User: The target is an integration host factor-like helix-two turn-helix domain-containing protein from Rhodococcus.

Target sequence: MARARMLQQLKASQIGVRDVLDAADRDEILARIKVVDLMKSLPGVGPVGAQRLLDGIGIDSARRLGGLRARQRQQLIDATTYPIQWRKKFR

Starting antibody Fv, numbered sequentially along each chain: VH: QVQLVQSGAEVKKPGSSVKVSCKASGYSFTDFAISWVRQAPGQGLEWIGGIIGYNGNTNYNAKFQGRVTITVDKSTTTAYMELSSLRSEDTAVYFCARLGNHALIPGMDVWGQGTTVTVSS VL: DIQMTQSPSSLSASVGDRVTITCKASQSIGNNLAWYQQKPGKAPKFLIYAASNRASGVPDRFSGSGSGTDFTLTISSLQPEDFATYFCQQADSSGYTFGQGTKLEIK

A model of the two together, with the target as the first chain:
Amino acid sequence: MARARMLQQLKASQIGVRDVLDAADRDEILARIKVVDLMKSLPGVGPVGAQRLLDGIGIDSARRLGGLRARQRQQLIDATTYPIQWRKKFR
Amino acid sequence: QVQLVQSGAEVKKPGSSVKVSCKASGYSFTDFAISWVRQAPGQGLEWIGGIIGYNGNTNYNAKFQGRVTITVDKSTTTAYMELSSLRSEDTAVYFCARLGNHALIPGMDVWGQGTTVTVSS
Amino acid sequence: DIQMTQSPSSLSASVGDRVTITCKASQSIGNNLAWYQQKPGKAPKFLIYAASNRASGVPDRFSGSGSGTDFTLTISSLQPEDFATYFCQQADSSGYTFGQGTKLEIK
Repeated sequence: MARARMLQQLKASQIGVRDVLDAADRDEILARIKVVDLMKSLPGVGPVGAQRLLDGIGIDSARRLGGLRARQRQQLIDATTYPIQWRKKFR
Repeated sequence: QVQLVQSGAEVKKPGSSVKVSCKASGYSFTDFAISWVRQAPGQGLEWIGGIIGYNGNTNYNAKFQGRVTITVDKSTTTAYMELSSLRSEDTAVYFCARLGNHALIPGMDVWGQGTTVTVSS
Repeated sequence: DIQMTQSPSSLSASVGDRVTITCKASQSIGNNLAWYQQKPGKAPKFLIYAASNRASGVPDRFSGSGSGTDFTLTISSLQPEDFATYFCQQADSSGYTFGQGTKLEIK
């Protein structure tokens, strides 16, 4: 999978963070992406926003996708899939 | 391109139900939520509820709780909204809209074309 | 629930004018406010998110400001295509609430 293509699709809101994480399970190049760089590829998310999102869920910004623990992976997916207004209903 | 296409106009009698479809294309359907919003003639916008594509979890406006059911079919990338016990004040254009996939863009970034539902005796 | 009140309800203006539309929340919503543009017979179009950020493809003449309870949408130099109804929307509760709308008409 081309790294640049997937990050462009993420920026264009054609795929979600789950899609990149699933692909990273099968692709060493994708697994080496820093989680902060993944967050900055979301539309409307700059360096400050990416850092705040990661701080809020307790993931170190230097962590790479392949190094995420299962709980951290799910926390990242939840934070980037659920509208903030709905997350209370699903805990 | 990301697109939401809705089913056609409906004319209904009071007391009946309506089910509107919203076909999504151009994006990974399961990664996003779909909301439903209505607009009565000459009026503002009213949020009805929404659904998360990958798990089917719903969130409803309390005003509609008990009368509305929102569902998805992942295989056809289609969301549905069914409103029961229709009254004349339910006459409106019903929109589906995609919610952004993270907390930093709290808004409805893509909208369907709308479905006119007319409730008359 | 959070109520959103827009002012004015309608506004007449000319091409080239600077226009300002306000939105007031019944309680603080931080910066969790969006603006939409709607033309007759069309779906709303996403305009501003998080009070001040333009959505993709939105011209620079549109700007948003405010936090807490008081928010403003400004169009710095009105164009013919900007005549529409504008809605604010809060996104900080367990649901979504829209303002009643501001109709911007050609003078």

Expert: All structures and outcomes here are computed predictions, not measurements.

User: With H: and L: marking the antibody chains and target residues unprefixed, H:Leu99 in CDR-H3 rests against Pro83 and Trp86. Is binding better after H:Leu99→Trp, or not?

Expert: Not better; predicted binding is about unchanged, so leucine stays. Tryptophan keeps only Pro83, and L:Tyr96 loses its hydrogen bond to Gln85. The extra bulk seems to buy nothing.

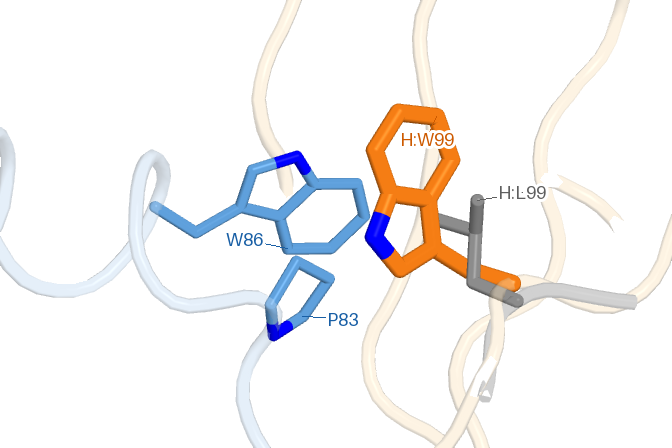
H:Leu99→Trp beside Pro83 and Trp86, with the old side chain gray, the new one orange and target residues blue. Only one of the repeated predictions is pictured each time, with dashes for its possible hydrogen bonds; the description keeps to bonds found in a majority of the models.

User: H:Arg98 in CDR-H3 hydrogen-bonds to the Ser13 backbone. Classify H:Arg98→Met as affinity-enhancing, affinity-reducing, or neutral.

Expert: Strongly affinity-reducing, by prediction. No reliable bound structure emerges. Methionine cannot donate that hydrogen bond, which may be an important anchor.

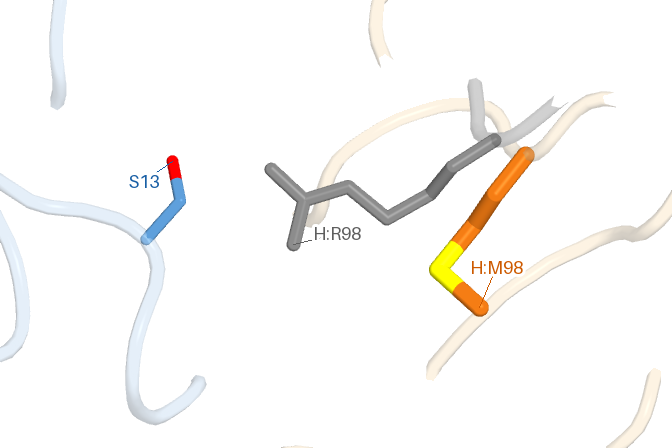
H:Arg98→Met beside target Ser13.

User: In CDR-H2, H:Gly50 grazes Trp86, while H:Ile52 nestles against Tyr82, Trp86 and Phe90. What's H:Gly50→Met/H:Ile52→Trp likely to do to binding?

Expert: It is predicted to diminish it greatly. The complex cannot be placed with confidence. Two larger side chains probably crowd this aromatic patch, though neither can be blamed alone.

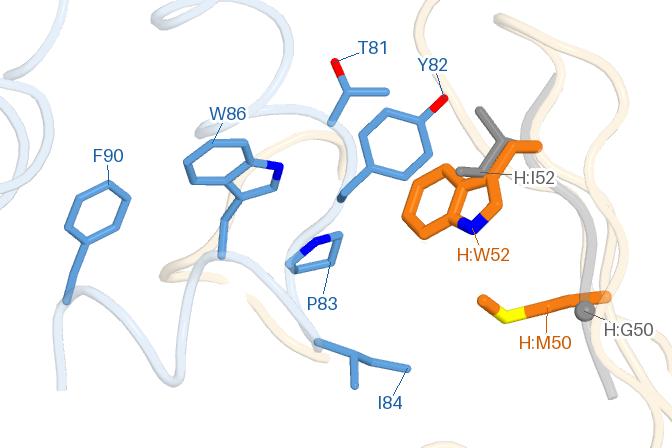
H:Gly50→Met/H:Ile52→Trp near target Tyr82, Trp86 and Phe90.

User: Nearby, H:Asn57 touches Phe90, and H:Asn59 contacts Trp86 and hydrogen-bonds to Lys89. Is binding better after H:Asn57→Val/H:Asn59→Trp?

Expert: No, it's predicted to be worse. Both replacements keep their neighbors, but the Lys89 hydrogen bond disappears, as does some packing elsewhere on Pro83 and Ile84. Those losses may outweigh a new salt bridge between L:Asp92 and Lys88.

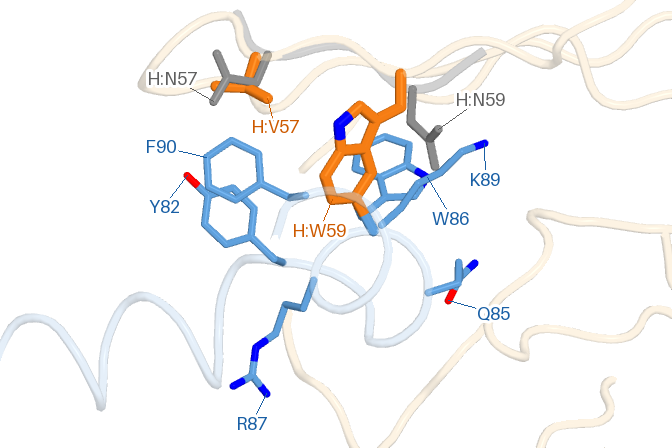
H:Asn57→Val/H:Asn59→Trp near target Trp86, Lys89 and Phe90.

User: H:Leu104 in CDR-H3 lies against Val45 and Gly49. How would you classify H:Leu104→Tyr?

Expert: Neutral for predicted affinity, so it is not kept. Tyrosine reaches Leu53 instead, while H:His102 loses its hydrogen bond to Pro43 and H:Ala103 leaves Ile84. The loop appears to trade contacts without profit.

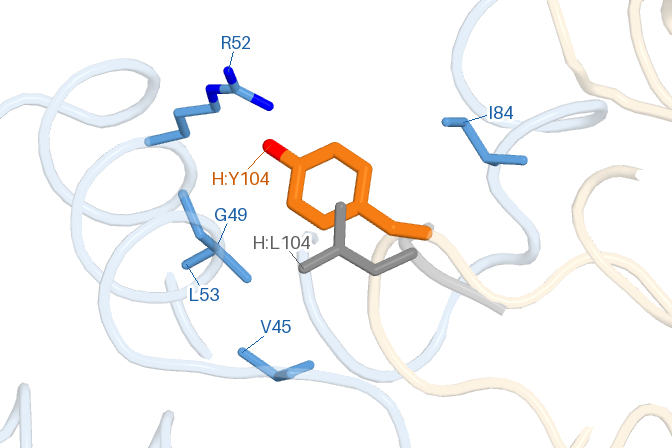
H:Leu104→Tyr near target Val45, Gly49 and Leu53.

User: H:Asn57 contacts Phe90, and L:Asp92 in CDR-L3 skims Gln85. What's H:Asn57→Gly/L:Asp92→Tyr likely to do?

Expert: Enhance binding, according to the prediction, and this becomes the working design. Both new residues make only faint contact. Elsewhere, H:Leu104 gains Leu53, L:Tyr49 gains Gly44 and L:Ser94 gains Gln85, although hydrogen bonds to Gly16 and Tyr82 go. The benefit may come from a resettled interface, and neither edit can take sole credit.

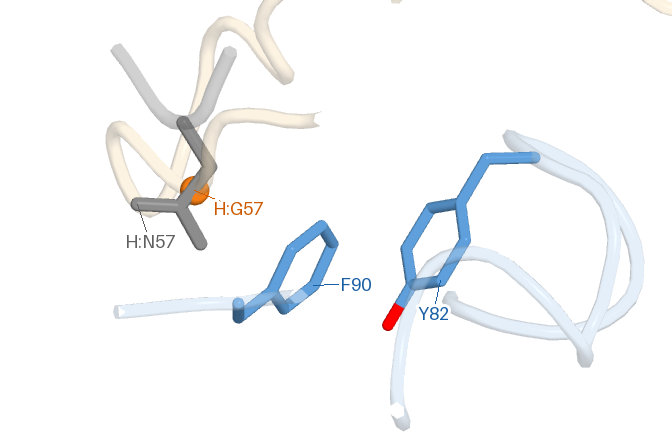
H:Asn57→Gly near target Tyr82 and Phe90.

User: H:Asn101 in CDR-H3 now hydrogen-bonds to Ser13 and touches Leu42. Is binding better after H:Asn101→Asp, or not?

Expert: Not. It's predicted to be far worse. No dependable binding arrangement is found. Aspartate is nearly the same size, so the likely trouble is a negative charge in a partly nonpolar pocket.

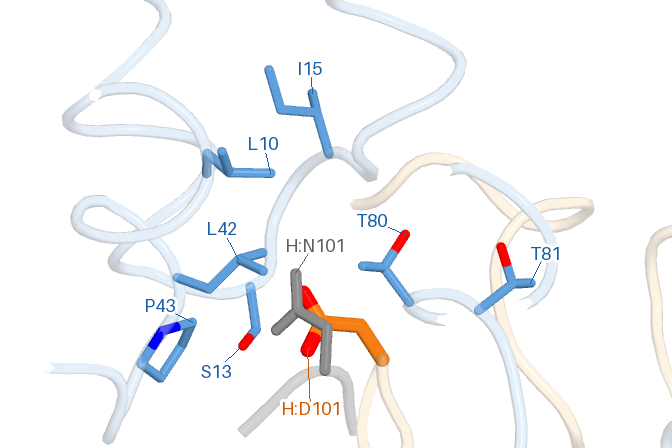
H:Asn101→Asp among target Leu10, Ser13, Ile15 and Leu42.

User: H:Ala103, in the same loop, just brushes Val45. Classify H:Ala103→Ser.

Expert: Neutral, as modelled, and alanine stays. Serine lightly touches Ala79 and Thr80, and H:Asp31 regains its bond to the Gly16 backbone. Neither small side chain seems engaged enough to matter.

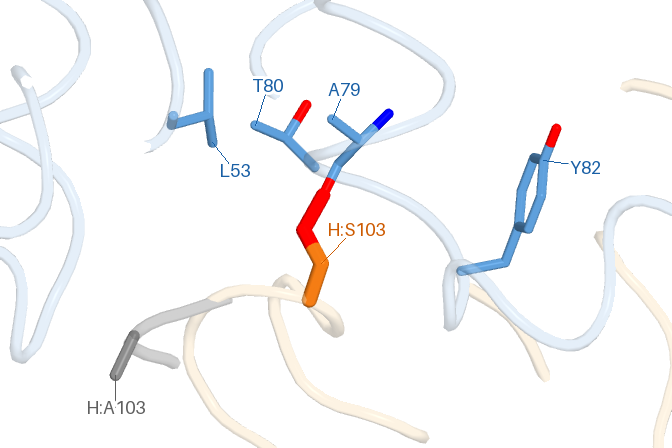
H:Ala103→Ser near target Ala79 and Thr80, with the old binder laid onto the new pose.

User: H:Tyr54 in CDR-H2 contacts Arg18, Ile77 and Thr81 and hydrogen-bonds to Asp78. L:Ser94 in CDR-L3 touches Gln85 and Lys89. What's H:Tyr54→Phe/L:Ser94→Gly likely to do?

Expert: Diminish predicted binding sharply. Phenylalanine sits against Arg18, Thr81 and Tyr82 but has no hydroxyl for Asp78, and glycine makes no stable contact. Either loss could matter, and this pair cannot separate them.

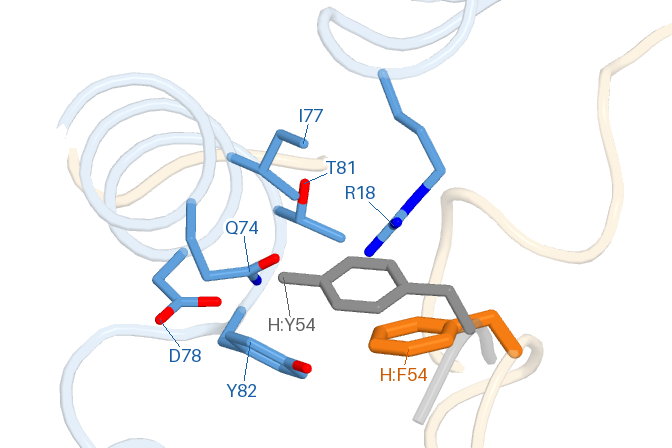
H:Tyr54→Phe near target Arg18, Asp78, Thr81 and Tyr82.

User: H:Asp31 in CDR-H1 touches Gly16, forms a salt bridge with Arg18 and lies close to Asp19. Is binding better after H:Asp31→Ser?

Expert: Better, yes, in the prediction, and the edit joins the working design. Serine hydrogen-bonds to both Arg18 and Asp19, and H:Phe32 gains contact with Gln14. Relieving repulsion from Asp19 with a neutral hydroxyl probably more than repays the lost salt bridge.

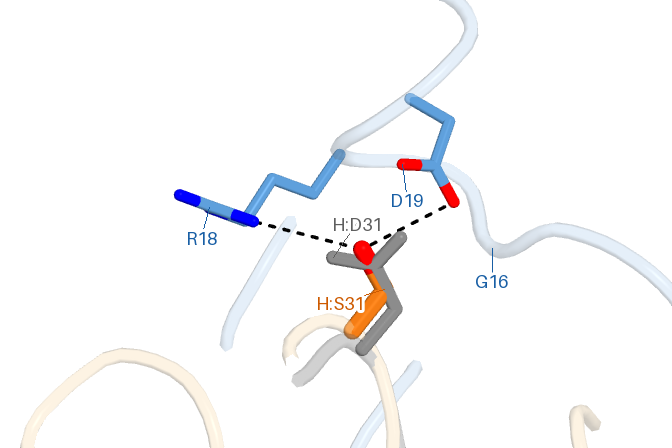
H:Asp31→Ser beside target Gly16, Arg18 and Asp19.

User: H:Tyr27, also in CDR-H1, leans on Gln14. Classify H:Tyr27→Thr.

Expert: Affinity-reducing, as computed. Threonine hardly reaches Gln14. Neighboring H:Ser28 loses its backbone hydrogen bond to Gln14 and its contact with Ile15, and H:Phe32 leaves Ser13. The ring may hold this whole stretch against the target.

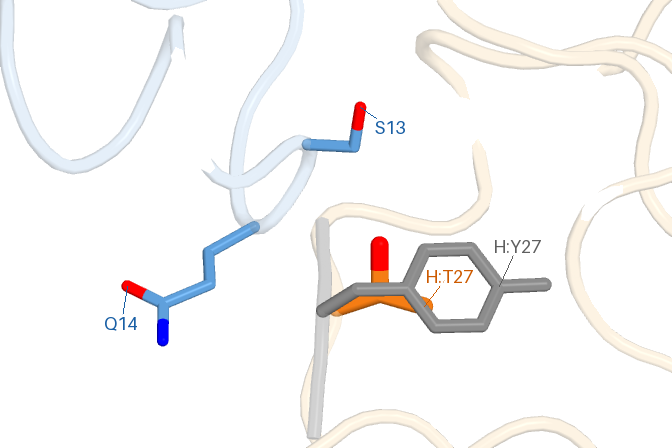
H:Tyr27→Thr beside target Ser13 and Gln14.

User: H:Tyr54 still spans Arg18, Ile77, Asp78 and Thr81, while L:Ala91 in CDR-L3 has no consistent contact. What's H:Tyr54→Arg/L:Ala91→Tyr likely to do?

Expert: It is expected to diminish binding. Arginine gives up the Asp78 bond and puts a positive charge beside Arg18, which loses its hydrogen bonds to H:Thr30 and H:Ser31. L:Tyr91 adds a backbone hydrogen bond to Gln85. Repulsion is a plausible cause, though the edits are not isolated.

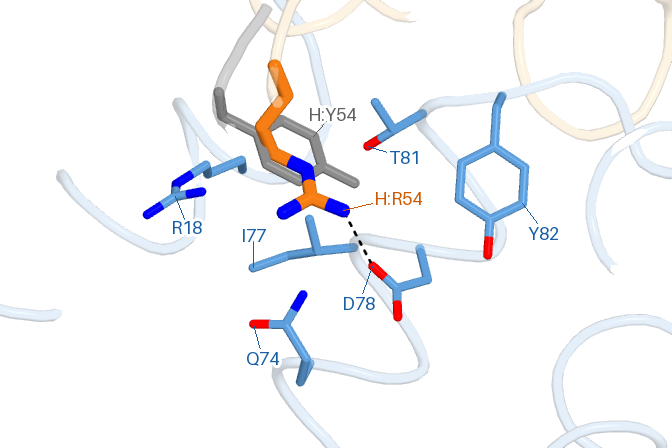
H:Tyr54→Arg near target Arg18, Ile77, Asp78 and Thr81.

User: Starting from those same tyrosine contacts, is binding better after H:Tyr54→Ser alone?

Expert: No, predicted binding is worse. Serine only grazes Arg18, and the same CDR-H1 bonds to Arg18 vanish without any added charge. That suggests tyrosine itself matters, with a ring to fill the space and a hydroxyl that reaches Asp78.

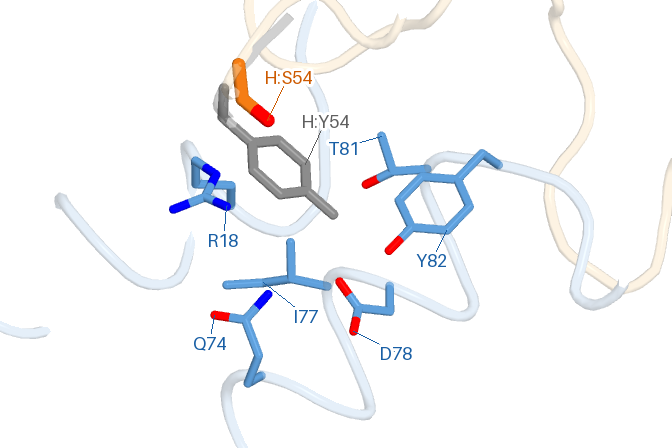
H:Tyr54→Ser near target Arg18, Ile77, Asp78 and Thr81.

User: H:Asn101 now touches Ser13 and hydrogen-bonds to the backbones of Leu10 and Ile15. Classify H:Asn101→Tyr.

Expert: Predicted to be neutral, so asparagine stays. Tyrosine keeps the Ile15 bond and lies against Leu10, Leu42 and Pro43. Added nonpolar contact may offset the lost hydrogen bond.

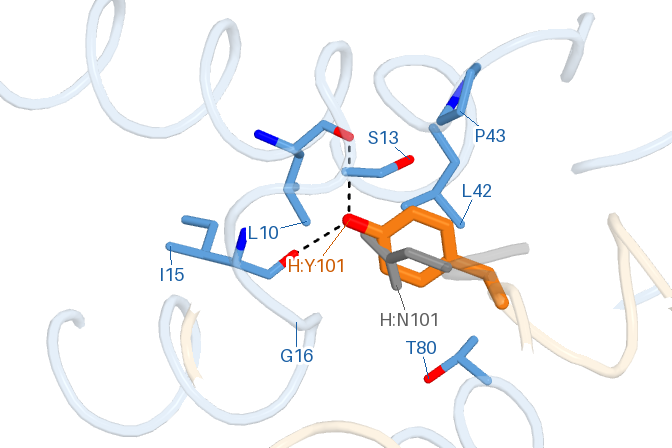
H:Asn101→Tyr among target Leu10, Ile15, Leu42 and Pro43.

User: H:Ile52 meets Tyr82, Trp86 and Phe90, and the L:Tyr92 backbone hydrogen-bonds to Gln85. What's H:Ile52→Val/L:Tyr92→Ala likely to do?

Expert: Enhance modelled binding, and both edits enter the working design. The smaller residues keep those contacts, and L:Ser94 regains Lys89. Trimming may ease the fit, but the contacts explain little and do not show which edit helps.

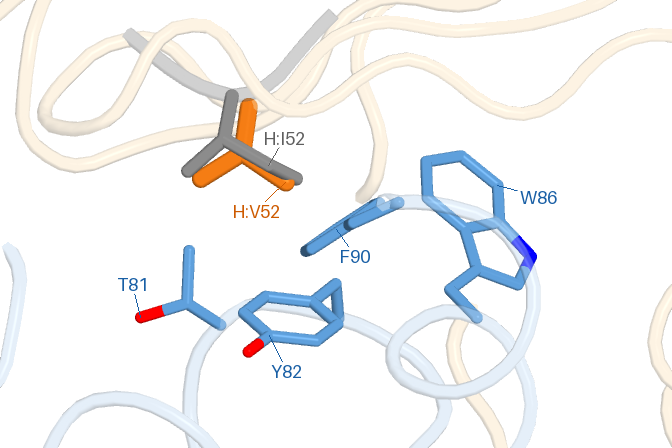
H:Ile52→Val against target Tyr82, Trp86 and Phe90.

User: Here H:Asn101 hydrogen-bonds to Leu10, Ser13 and Ile15 and touches Leu42. Is binding better after H:Asn101→Ser, or not?

Expert: Not better; about unchanged in the prediction, and not adopted. Serine loses the bonds and only brushes Ser13, Leu42, Pro43, Thr80 and Thr81. Those bonds may contribute little overall, since polar groups must give up water to form them.

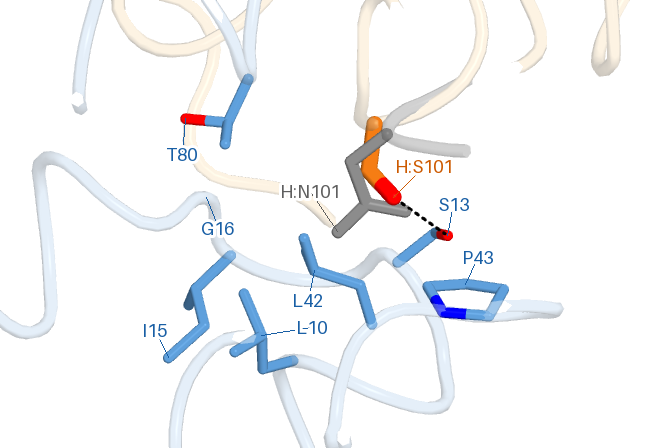
H:Asn101→Ser among target Leu10, Ser13, Ile15 and Leu42.

User: H:Gly50 lightly touches Trp86, and H:Arg98 bonds to the Ser13 backbone. Classify H:Gly50→Phe/H:Arg98→Glu.

Expert: Strongly affinity-reducing, as computed. There is no trustworthy complex to inspect. Glutamate reverses the charge and cannot donate arginine's hydrogen bond, while phenylalanine may crowd Trp86. Given H:Arg98→Met, losing arginine could be enough.

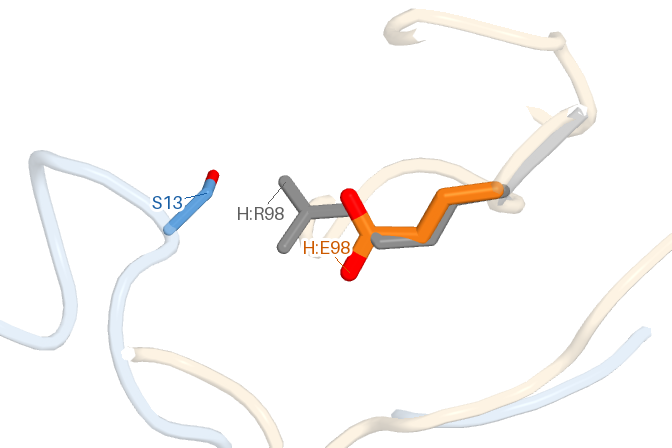
H:Arg98→Glu near target Ser13, with the variant laid onto the earlier design's pose.

User: Which design is best overall, and what does this target want?

Expert: The working design with H:Asp31→Ser/H:Ile52→Val/H:Asn57→Gly/L:Asp92→Ala is best. It has a confidently modelled interface and is predicted to bind far better than the start.

Its sequence: VH: QVQLVQSGAEVKKPGSSVKVSCKASGYSFTSFAISWVRQAPGQGLEWIGGIVGYNGGTNYNAKFQGRVTITVDKSTTTAYMELSSLRSEDTAVYFCARLGNHALIPGMDVWGQGTTVTVSS VL: DIQMTQSPSSLSASVGDRVTITCKASQSIGNNLAWYQQKPGKAPKFLIYAASNRASGVPDRFSGSGSGTDFTLTISSLQPEDFATYFCQQAASSGYTFGQGTKLEIK

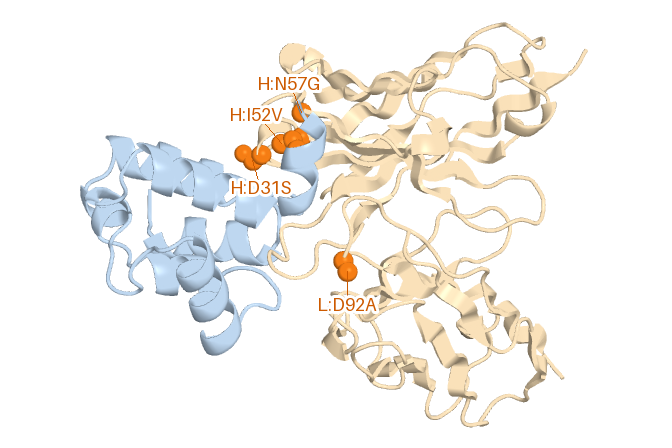
The final complex, with the target pale blue, the binder pale orange and side chains that differ from the start as orange spheres.

Along the target's Ser13 to Asp19 stretch, the predictions favor arginine at H:98 for the Ser13 backbone, an aromatic ring at H:27 against Gln14, and a small, neutral hydrogen-bonding residue at H:31 for Arg18 and Asp19. Tyrosine at H:54 links Arg18 to the helix carrying Asp78.

At Tyr82, Trp86 and Phe90, they favor a compact hydrophobic residue at H:52, with glycines at H:50 and H:57. H:Asn59, L:Ala92 and L:Ser94 cover the adjoining Gln85 and Lys89. All these preferences rest on paired edits, so they are less certain.

H:99, H:103 and H:104 tolerate the replacements tried, and H:101 accepts uncharged residues of quite different sizes. The predictions argue against negative charge at H:31 or H:101, added bulk at H:50 and H:52 together, and giving up H:Arg98, H:Tyr27 or H:Tyr54.